The target is the heat shock protein Hsp20 from Rhodothermus.

Target sequence: MADRIYFPGFTTLQREMNRLFDEFLRGAEATTEAPATWTPRADLSETAEAYLIRMDLPGVAKESLDIQFNEGVLTVSGERPAEYEGDQETVRHVERPHGRFFRSFTLPQTIDPAGIKAEMREGVLTIRIPKLAAHQPRKITVE

Starting minibinder sequence: QSFSDWVFRMIQRMQVAMVNFIMNGDEEGLEQAFEDMAEEARRSPRRRRFFRRFRRALMRFLRRFLSR

The predicted pose of the binder on its target:
């Protein structure tokens, strides 16, 4: 899955770093030394003006979200509580993960960090990461 | 501060330091991040054990990544 032959900079580094953290946390959970965690599914896409991240976070309160950008790394973390209560609710089957989550994305230096915006709607977190104006394509008009 | 909160903060800090080291050669920043998180890890035996294991995994990763 990761491309070991190419080191094109941040994209390959992003995959290797995510893999390191996933493997480490999974190993630590196996030894019961790590907190229960889960990894939300996310898409990364690109327009002429921006990169877009859409992340499925149903049941996550936006007040629990922590979105940070530092030195080319965008980190999203938060918590989804287990919602089952002892008010006579009997849990019969569990497939939905709960607990702390985080995802990280290594972004190119061609983005404008000051313009990063995030919005949560219907359980989907959308993060818009604009490109610097000098790195946006232009249409060349033939006159 | 909960152990879970500390774990995620530590990972975030170390990830930023690693990227900066790999991309820009900032070895001092990486060393400082290790020192800062080690100091915070002294707060409890659970943090110390977790950080030592994480540091070992991270250093193994860096050695393999940089050896090529």
């Amino acid at each position: 899955m990761a491309d070991r032959i190419y080191f094109p900079g941040f994209t390959t580094l992003q995959r290797e770093m995510n893999r390191l953290f996933d493997e480490f946390l999974r190993g630590a959970e196996a030894t019961t030394e790590a907190p229960a965690t889960w990894t939300p599914r996310a898409d990364l896409s690109e327009t002429a003006e921006a990169y877009l991240i859409r992340m499925d976070l149903p049941g996550v309160a936006k007040e629990s979200l922590d979105i940070q950008f530092n030195e080319g790394v965008l980190t999203v973390s938060g918590e989804r509580p287990a919602e089952y209560e002892g008010d006579q609710e009997t849990v019969r089957h569990v497939e939905r993960p709960h607990g702390r989550f985080f995802r990280s994305f290594t972004l190119p230096q061609t983005i404008d960090p000051a313009g990063i915006k995030a919005e949560m709607r219907e359980g989907v977190l959308t993060i818009r990461i604009p490109k610097l104006a000098a790195h946006q394509p232009r249409k060349i008009t033939v006159e | 501060q909960s152990f879970s909160d500390w774990v995620f903060r530590m990972i975030q800090r170390m990830q930023v330091a690693m990227v900066n080291f790999i991309m820009n050669g900032d070895e001092e920043g990486l060393e400082q991040a290790f020192e800062d998180m080690a100091e915070e890890a002294r707060r409890s035996p659970r943090r110390r054990r977790f950080f030592r294991r994480f540091r070992r995994a991270l250093m193994r990763f860096l050695r393999r990544f940089l050896s090529r």

All structures and binding outcomes below are computed predictions; none has been measured.

## Mutant 1: F65Y

Binder F65, in helix 3, rests against target F7 and L13. For F65Y, the model expects binding to hold. Tyrosine keeps L13 but loses F7, and its hydroxyl seems tolerated. The starting design remains the parent sequence, which changes only when a mutant outperforms it.

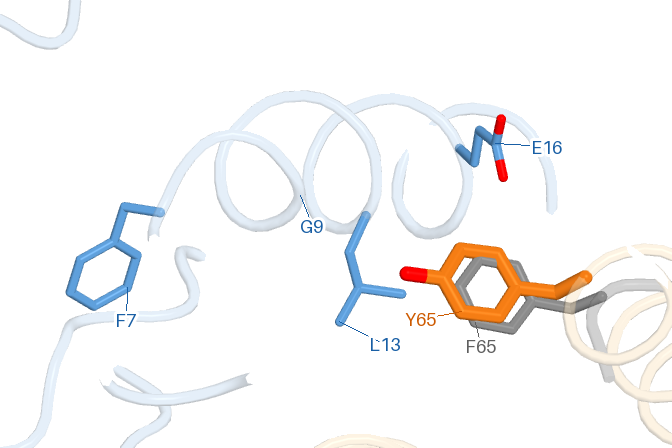
F65Y near target F7 and L13, with the old side chain gray, the new one orange and target residues blue. Here and below, any dashes link polar atoms that lie close in one sampled model; some don't hold up in repeat predictions, and the text doesn't count them.

## Mutant 2: R49T/F61M

In helix 3, binder R49 grazes target E33, while F61 lies against target E16, M17 and L20. R49T/F61M behaves as a compromised binder in the prediction. No reliable bound structure emerges. Losing the broad ring at 61 may matter, though either substitution could be responsible.

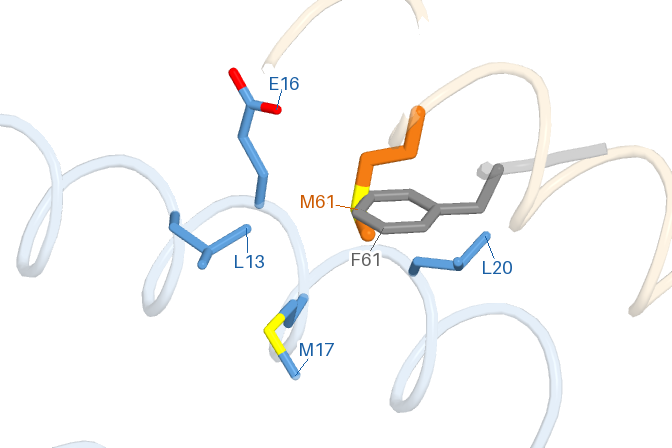
F61M near target E16, M17 and L20.

## Mutant 3: S4P/R46Y

Binder S4, in helix 1, touches target P35, and R46 brushes target T32 and E33. In S4P/R46Y, predicted binding is weaker than in the parent sequence. The binder's placement is uncertain. Proline might distort the helix, or the lost charge near target E33 might count.

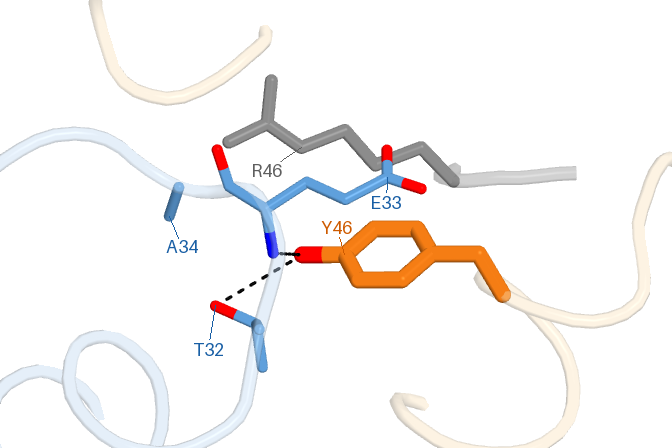
R46Y near target T32 and E33.

## Mutant 4: V16N/M18L

Binder V16 meets target N70, E71 and V73, and M18 meets target M17. V16N/M18L makes for a worse predicted binder. The model cannot place it reliably, but polar asparagine may be a poor neighbour for target V73.

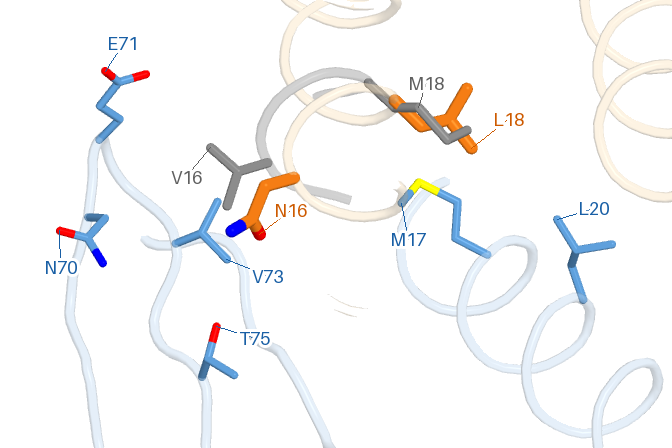
V16N/M18L near target M17, N70, E71 and V73.

## Mutant 5: R53H

Binder R53 leans on target F24 and forms a salt bridge with target E33. With R53H, binding is expected to stay level. Histidine only skims F24, but binder R49 and R64 now pair with target E33 and E16, respectively, perhaps compensating.

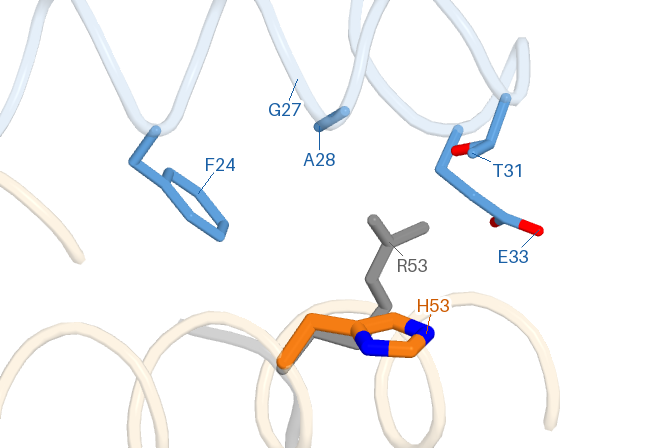
R53H near target F24 and E33.

## Mutant 6: F54L/L58I

Binder F54 contacts target F21 and F24, while L58 hardly reaches target L20. For F54L/L58I, the model expects binding to rise. L54 keeps both aromatic partners and I58 reaches target F21, suggesting a better hydrophobic fit from the pair. This becomes the parent sequence.

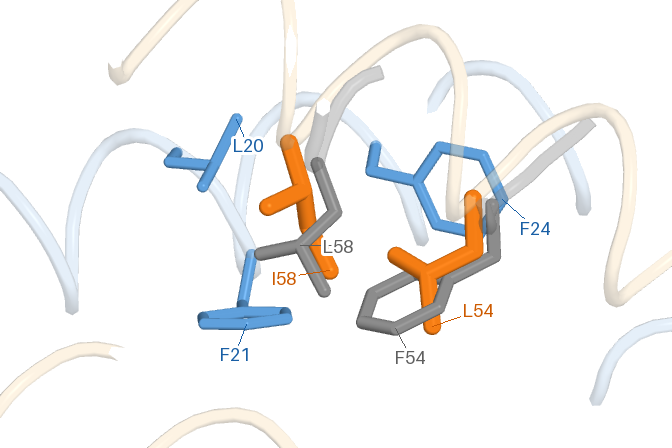
F54L/L58I near target L20, F21 and F24.

## Mutant 7: A57L

Binder A57, in helix 3, lightly touches target L20 and F24. A57L is modelled as a compromised binder. It has no dependable bound structure, possibly because leucine is too bulky this close to the target helix.

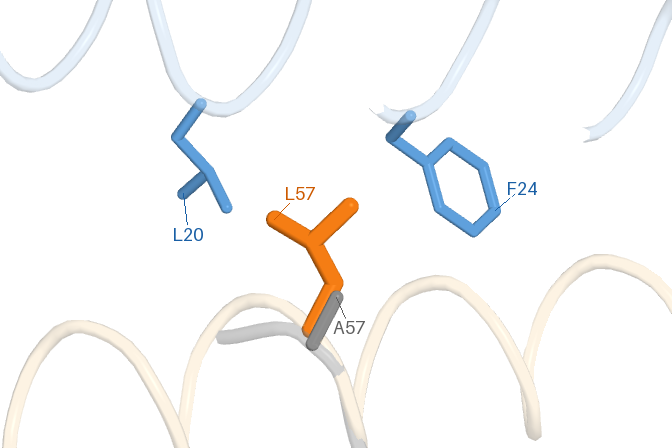
A57L overlaid on the parent's pose, near target L20 and F24.

## Mutant 8: L54M/R68Q

Binder L54 sits against target F21 and F24, and the terminal R68 forms a salt bridge with target E16. In L54M/R68Q, predicted binding is about as strong as in the parent sequence. Methionine keeps both partners, while Q68 makes no lasting contact, so the bridge appears dispensable.

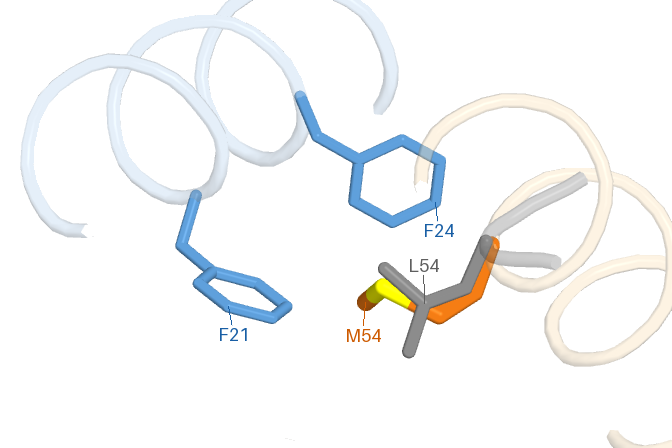
L54M near target F21 and F24.

## Mutant 9: F65Y

In the current parent sequence, binder F65 touches target L13 and E16. F65Y makes for an essentially unchanged binder in the model. Tyrosine keeps both contacts, so either ring seems to serve.

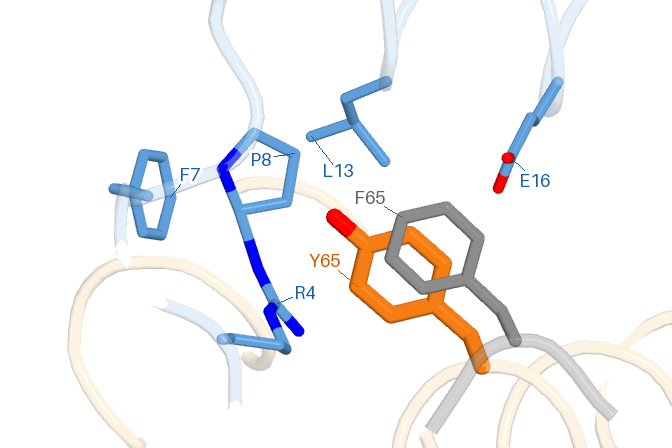
F65Y near target L13 and E16.

## Mutant 10: Q15H/L54F

Binder Q15, in helix 1, contacts target M17, F21 and F102 and hydrogen-bonds to target S104. Binder L54 meets target F21 and F24. With Q15H/L54F, binding is expected to increase greatly.

H15 fits among target M17, F21, V73 and F105, and hydrogen-bonds to both S104 and T106. Its ring offers a flat face and polar nitrogens, which plausibly suits this junction of hydrophobic and hydroxyl-bearing residues. F54 keeps the same partners, and the two contributions cannot be separated. The new parent sequence carries H15, the restored F54 and I58.

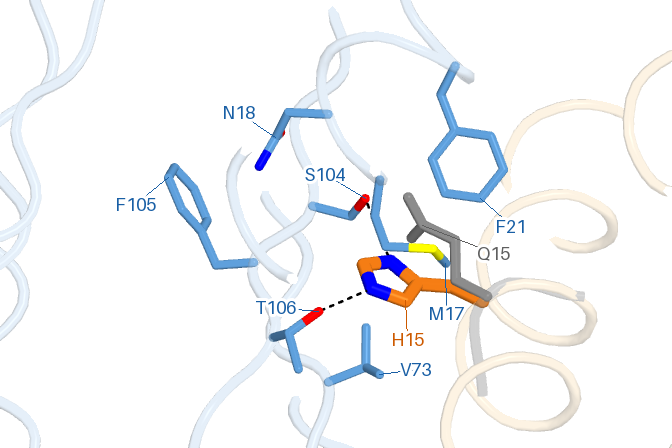
Q15H near target M17, F21, S104 and T106.

## Mutant 11: F8Y/M18Y

Binder F8, in helix 1, nestles among target T37, S77, R100, F101 and F102, while M18 touches target M17 and L20. For F8Y/M18Y, the model expects binding to fall sharply. No trustworthy complex results. A buried hydroxyl at 8 or excess bulk at 18 could be the cause.

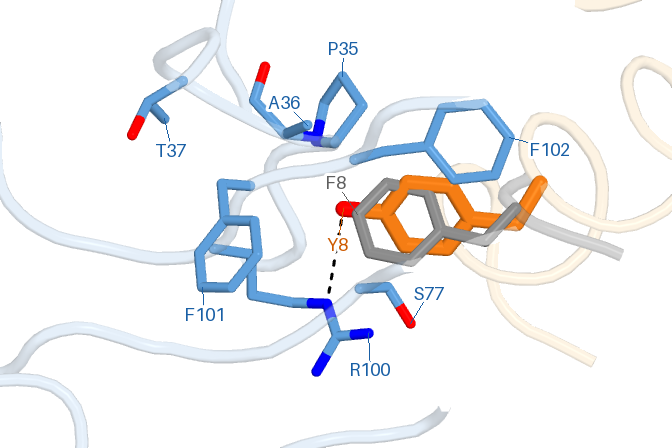
F8Y near target T37, S77, R100 and F102.

## Mutant 12: G25Q/A57F

Binder G25, in a loop, has no stable target contact, and A57 touches target F24. G25Q/A57F behaves as a severely compromised binder in the prediction. Q25 brushes target R4, and F57 reaches target L20, E23 and F24, but binder F3 and F8 lose contacts. The large ring may wedge the helices apart, or the loop may need glycine's flexibility.

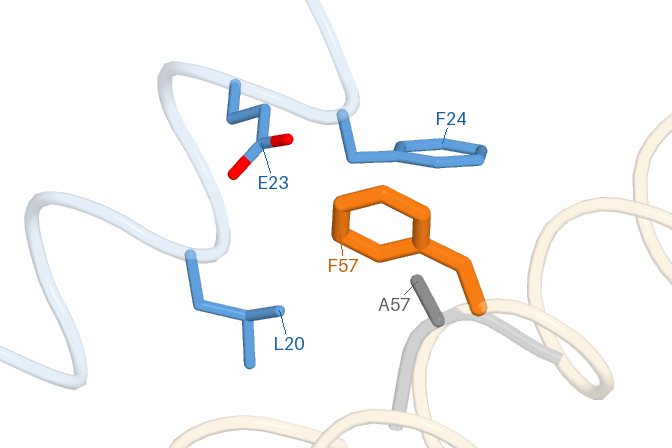
A57F near target L20, E23 and F24.

## Mutant 13: A57L/R64K

Binder A57 touches target F24, and R64 forms a salt bridge with target E16. In A57L/R64K, predicted binding is far weaker than in the parent sequence. L57 still meets F24, K64 only grazes E16, and binder F3 leaves target A34 and P35. Crowding at 57 fits the earlier results, though the lost bridge may add to it.

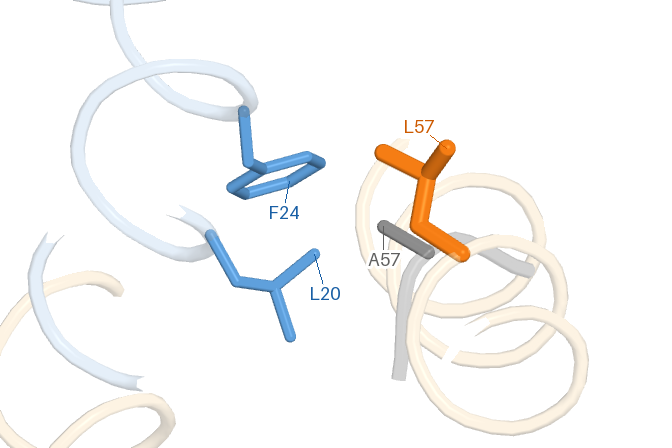
A57L near target L20 and F24.

## Mutant 14: F3L/V19M

Binder F3 covers target A34 and P35, and V19 touches target T106. F3L/V19M makes for a much worse predicted binder. The binder shifts: L3 loses its hold, and M19 meets target F10, L13 and M17 instead. The ring at 3 may anchor helix 1, or the longer methionine may displace it.

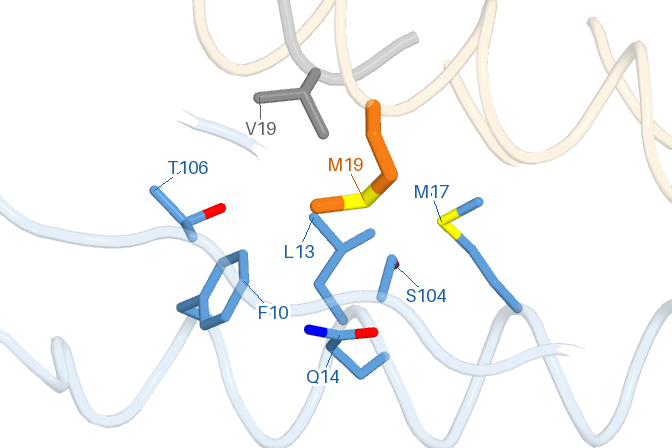
V19M near target F10, L13, M17 and T106.

## Mutant 15: F50L

Binder F50, in helix 3, contacts target F24 and A34. With F50L, binding is expected to increase. Leucine keeps F24, binder M10 joins it there, and binder R53 gains hydrogen bonds to target T31 and the backbone of target G27. The smaller side chain probably lets its neighbours settle closer. This becomes the parent sequence.

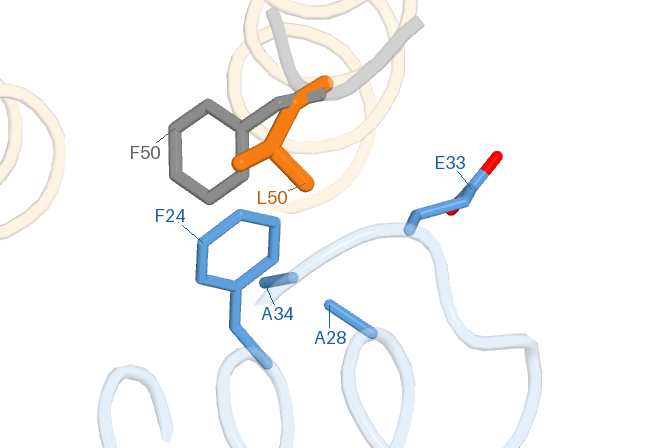
F50L near target F24 and A34.

## Mutant 16: F3Y/F65D

Binder F3 lies on target A34 and P35, and F65 on target F7, L13 and E16. For F3Y/F65D, the model expects binding to fall. Y3 keeps P35 and hydrogen-bonds to the backbone of target E33, while D65 disengages. A negative charge beside E16 and a hydrophobic patch is the likelier cause, though it is not tested alone.

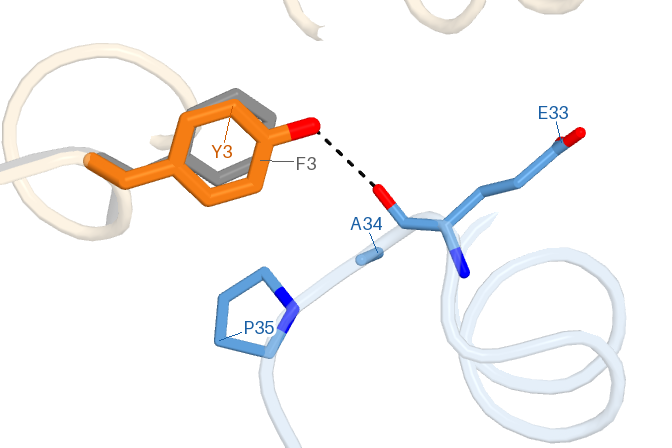
F3Y near target E33, A34 and P35.

## Mutant 17: V7L/M18R

Binder V7 just reaches target L25, and M18 contacts target M17 and L20. V7L/M18R is modelled as a badly compromised binder. Its position on the target is unresolved. Arginine would bring charge to a nonpolar surface, although leucine at 7 may also interfere.

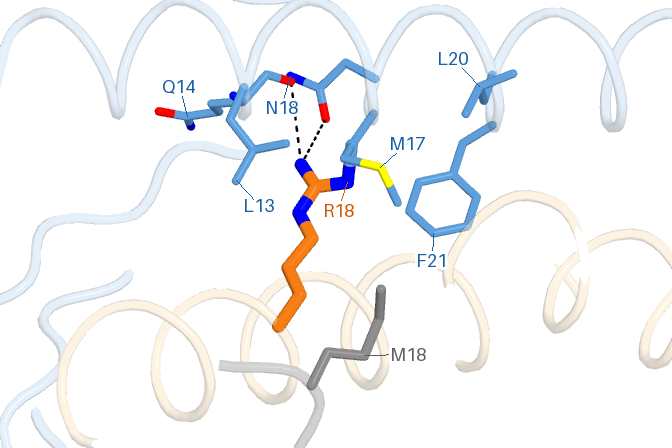
M18R near target M17 and L20.

## Mutant 18: M23F/F54Y

Binder M23 skims target L13, and F54 contacts target F21 and F24. In M23F/F54Y, predicted binding is far weaker than in the parent sequence. F23 reaches target R4, L13 and T106, but Y54 loses target F21 and binder H15 loses target F105. The hydroxyl may fit poorly in this aromatic patch, or F23 may disturb helix 1.

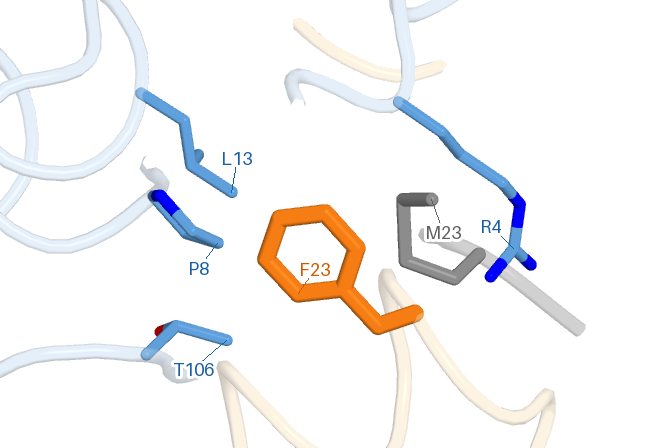
M23F near target R4, L13 and T106.

## Mutant 19: F54V

Binder F54 spans target F21 and F24. F54V makes for a much worse predicted binder. Valine keeps only F24, the binder shifts, and binder F3, M10 and H15 lose contacts. Valine is probably too short to span the patch as phenylalanine, leucine and methionine do.

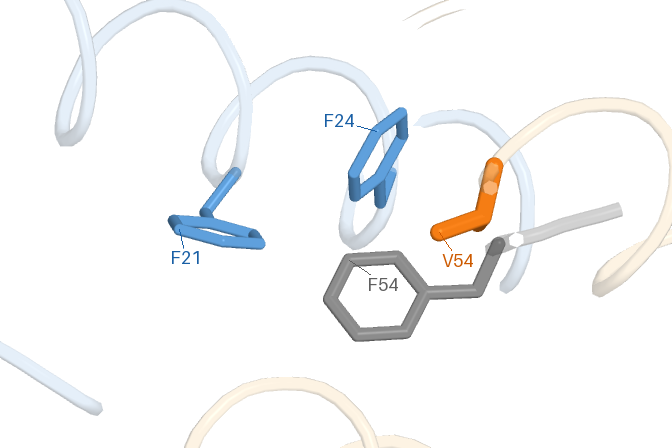
F54V near target F21 and F24.

## The final design

The best design is mutant 15, which differs from the start by Q15H/F50L/L58I. It is predicted to bind far better than the start, with a confidently modelled interface.

Final sequence: QSFSDWVFRMIQRMHVAMVNFIMNGDEEGLEQAFEDMAEEARRSPRRRRLFRRFRRAIMRFLRRFLSR

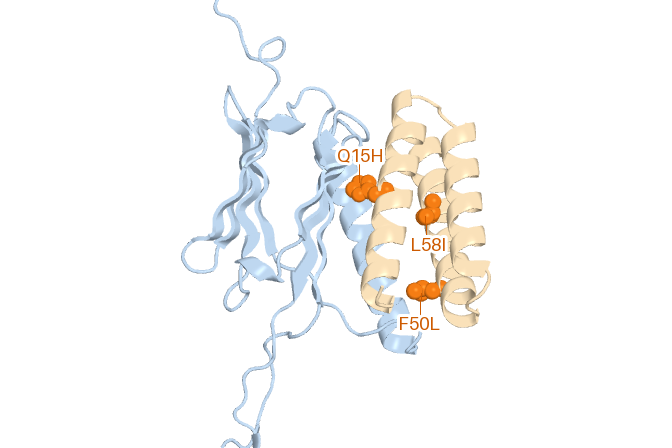
The final complex, with the target pale blue, the binder pale orange and side chains that differ from the start as orange spheres.

## What the target wants

The predictions favor a mostly hydrophobic face built from helices 1 and 3. On helix 1, binder F8 and I11 cover target F102, and binder H15 joins nonpolar contact with hydrogen bonds to target S104 and T106. Binder F3, V16, M18 and V19 seem worth keeping, though they are only ever changed alongside other residues.

On helix 3, the predictions favor a nonpolar side chain at 54 long enough to reach target F21 and F24, leucine over phenylalanine at 50, and a small alanine at 57. Binder F61 covers target M17 and L20, and position 65 accepts phenylalanine or tyrosine. The salt bridges from binder R53 and R68 appear replaceable in the backgrounds tested.

The clearest things to avoid are bulk at 57 and a short side chain at 54. Paired substitutions also caution against charge at 18, aspartate at 65 and tyrosine at 8 or 54. Added contacts at one position do not guarantee better predicted binding when the rest of the interface loosens.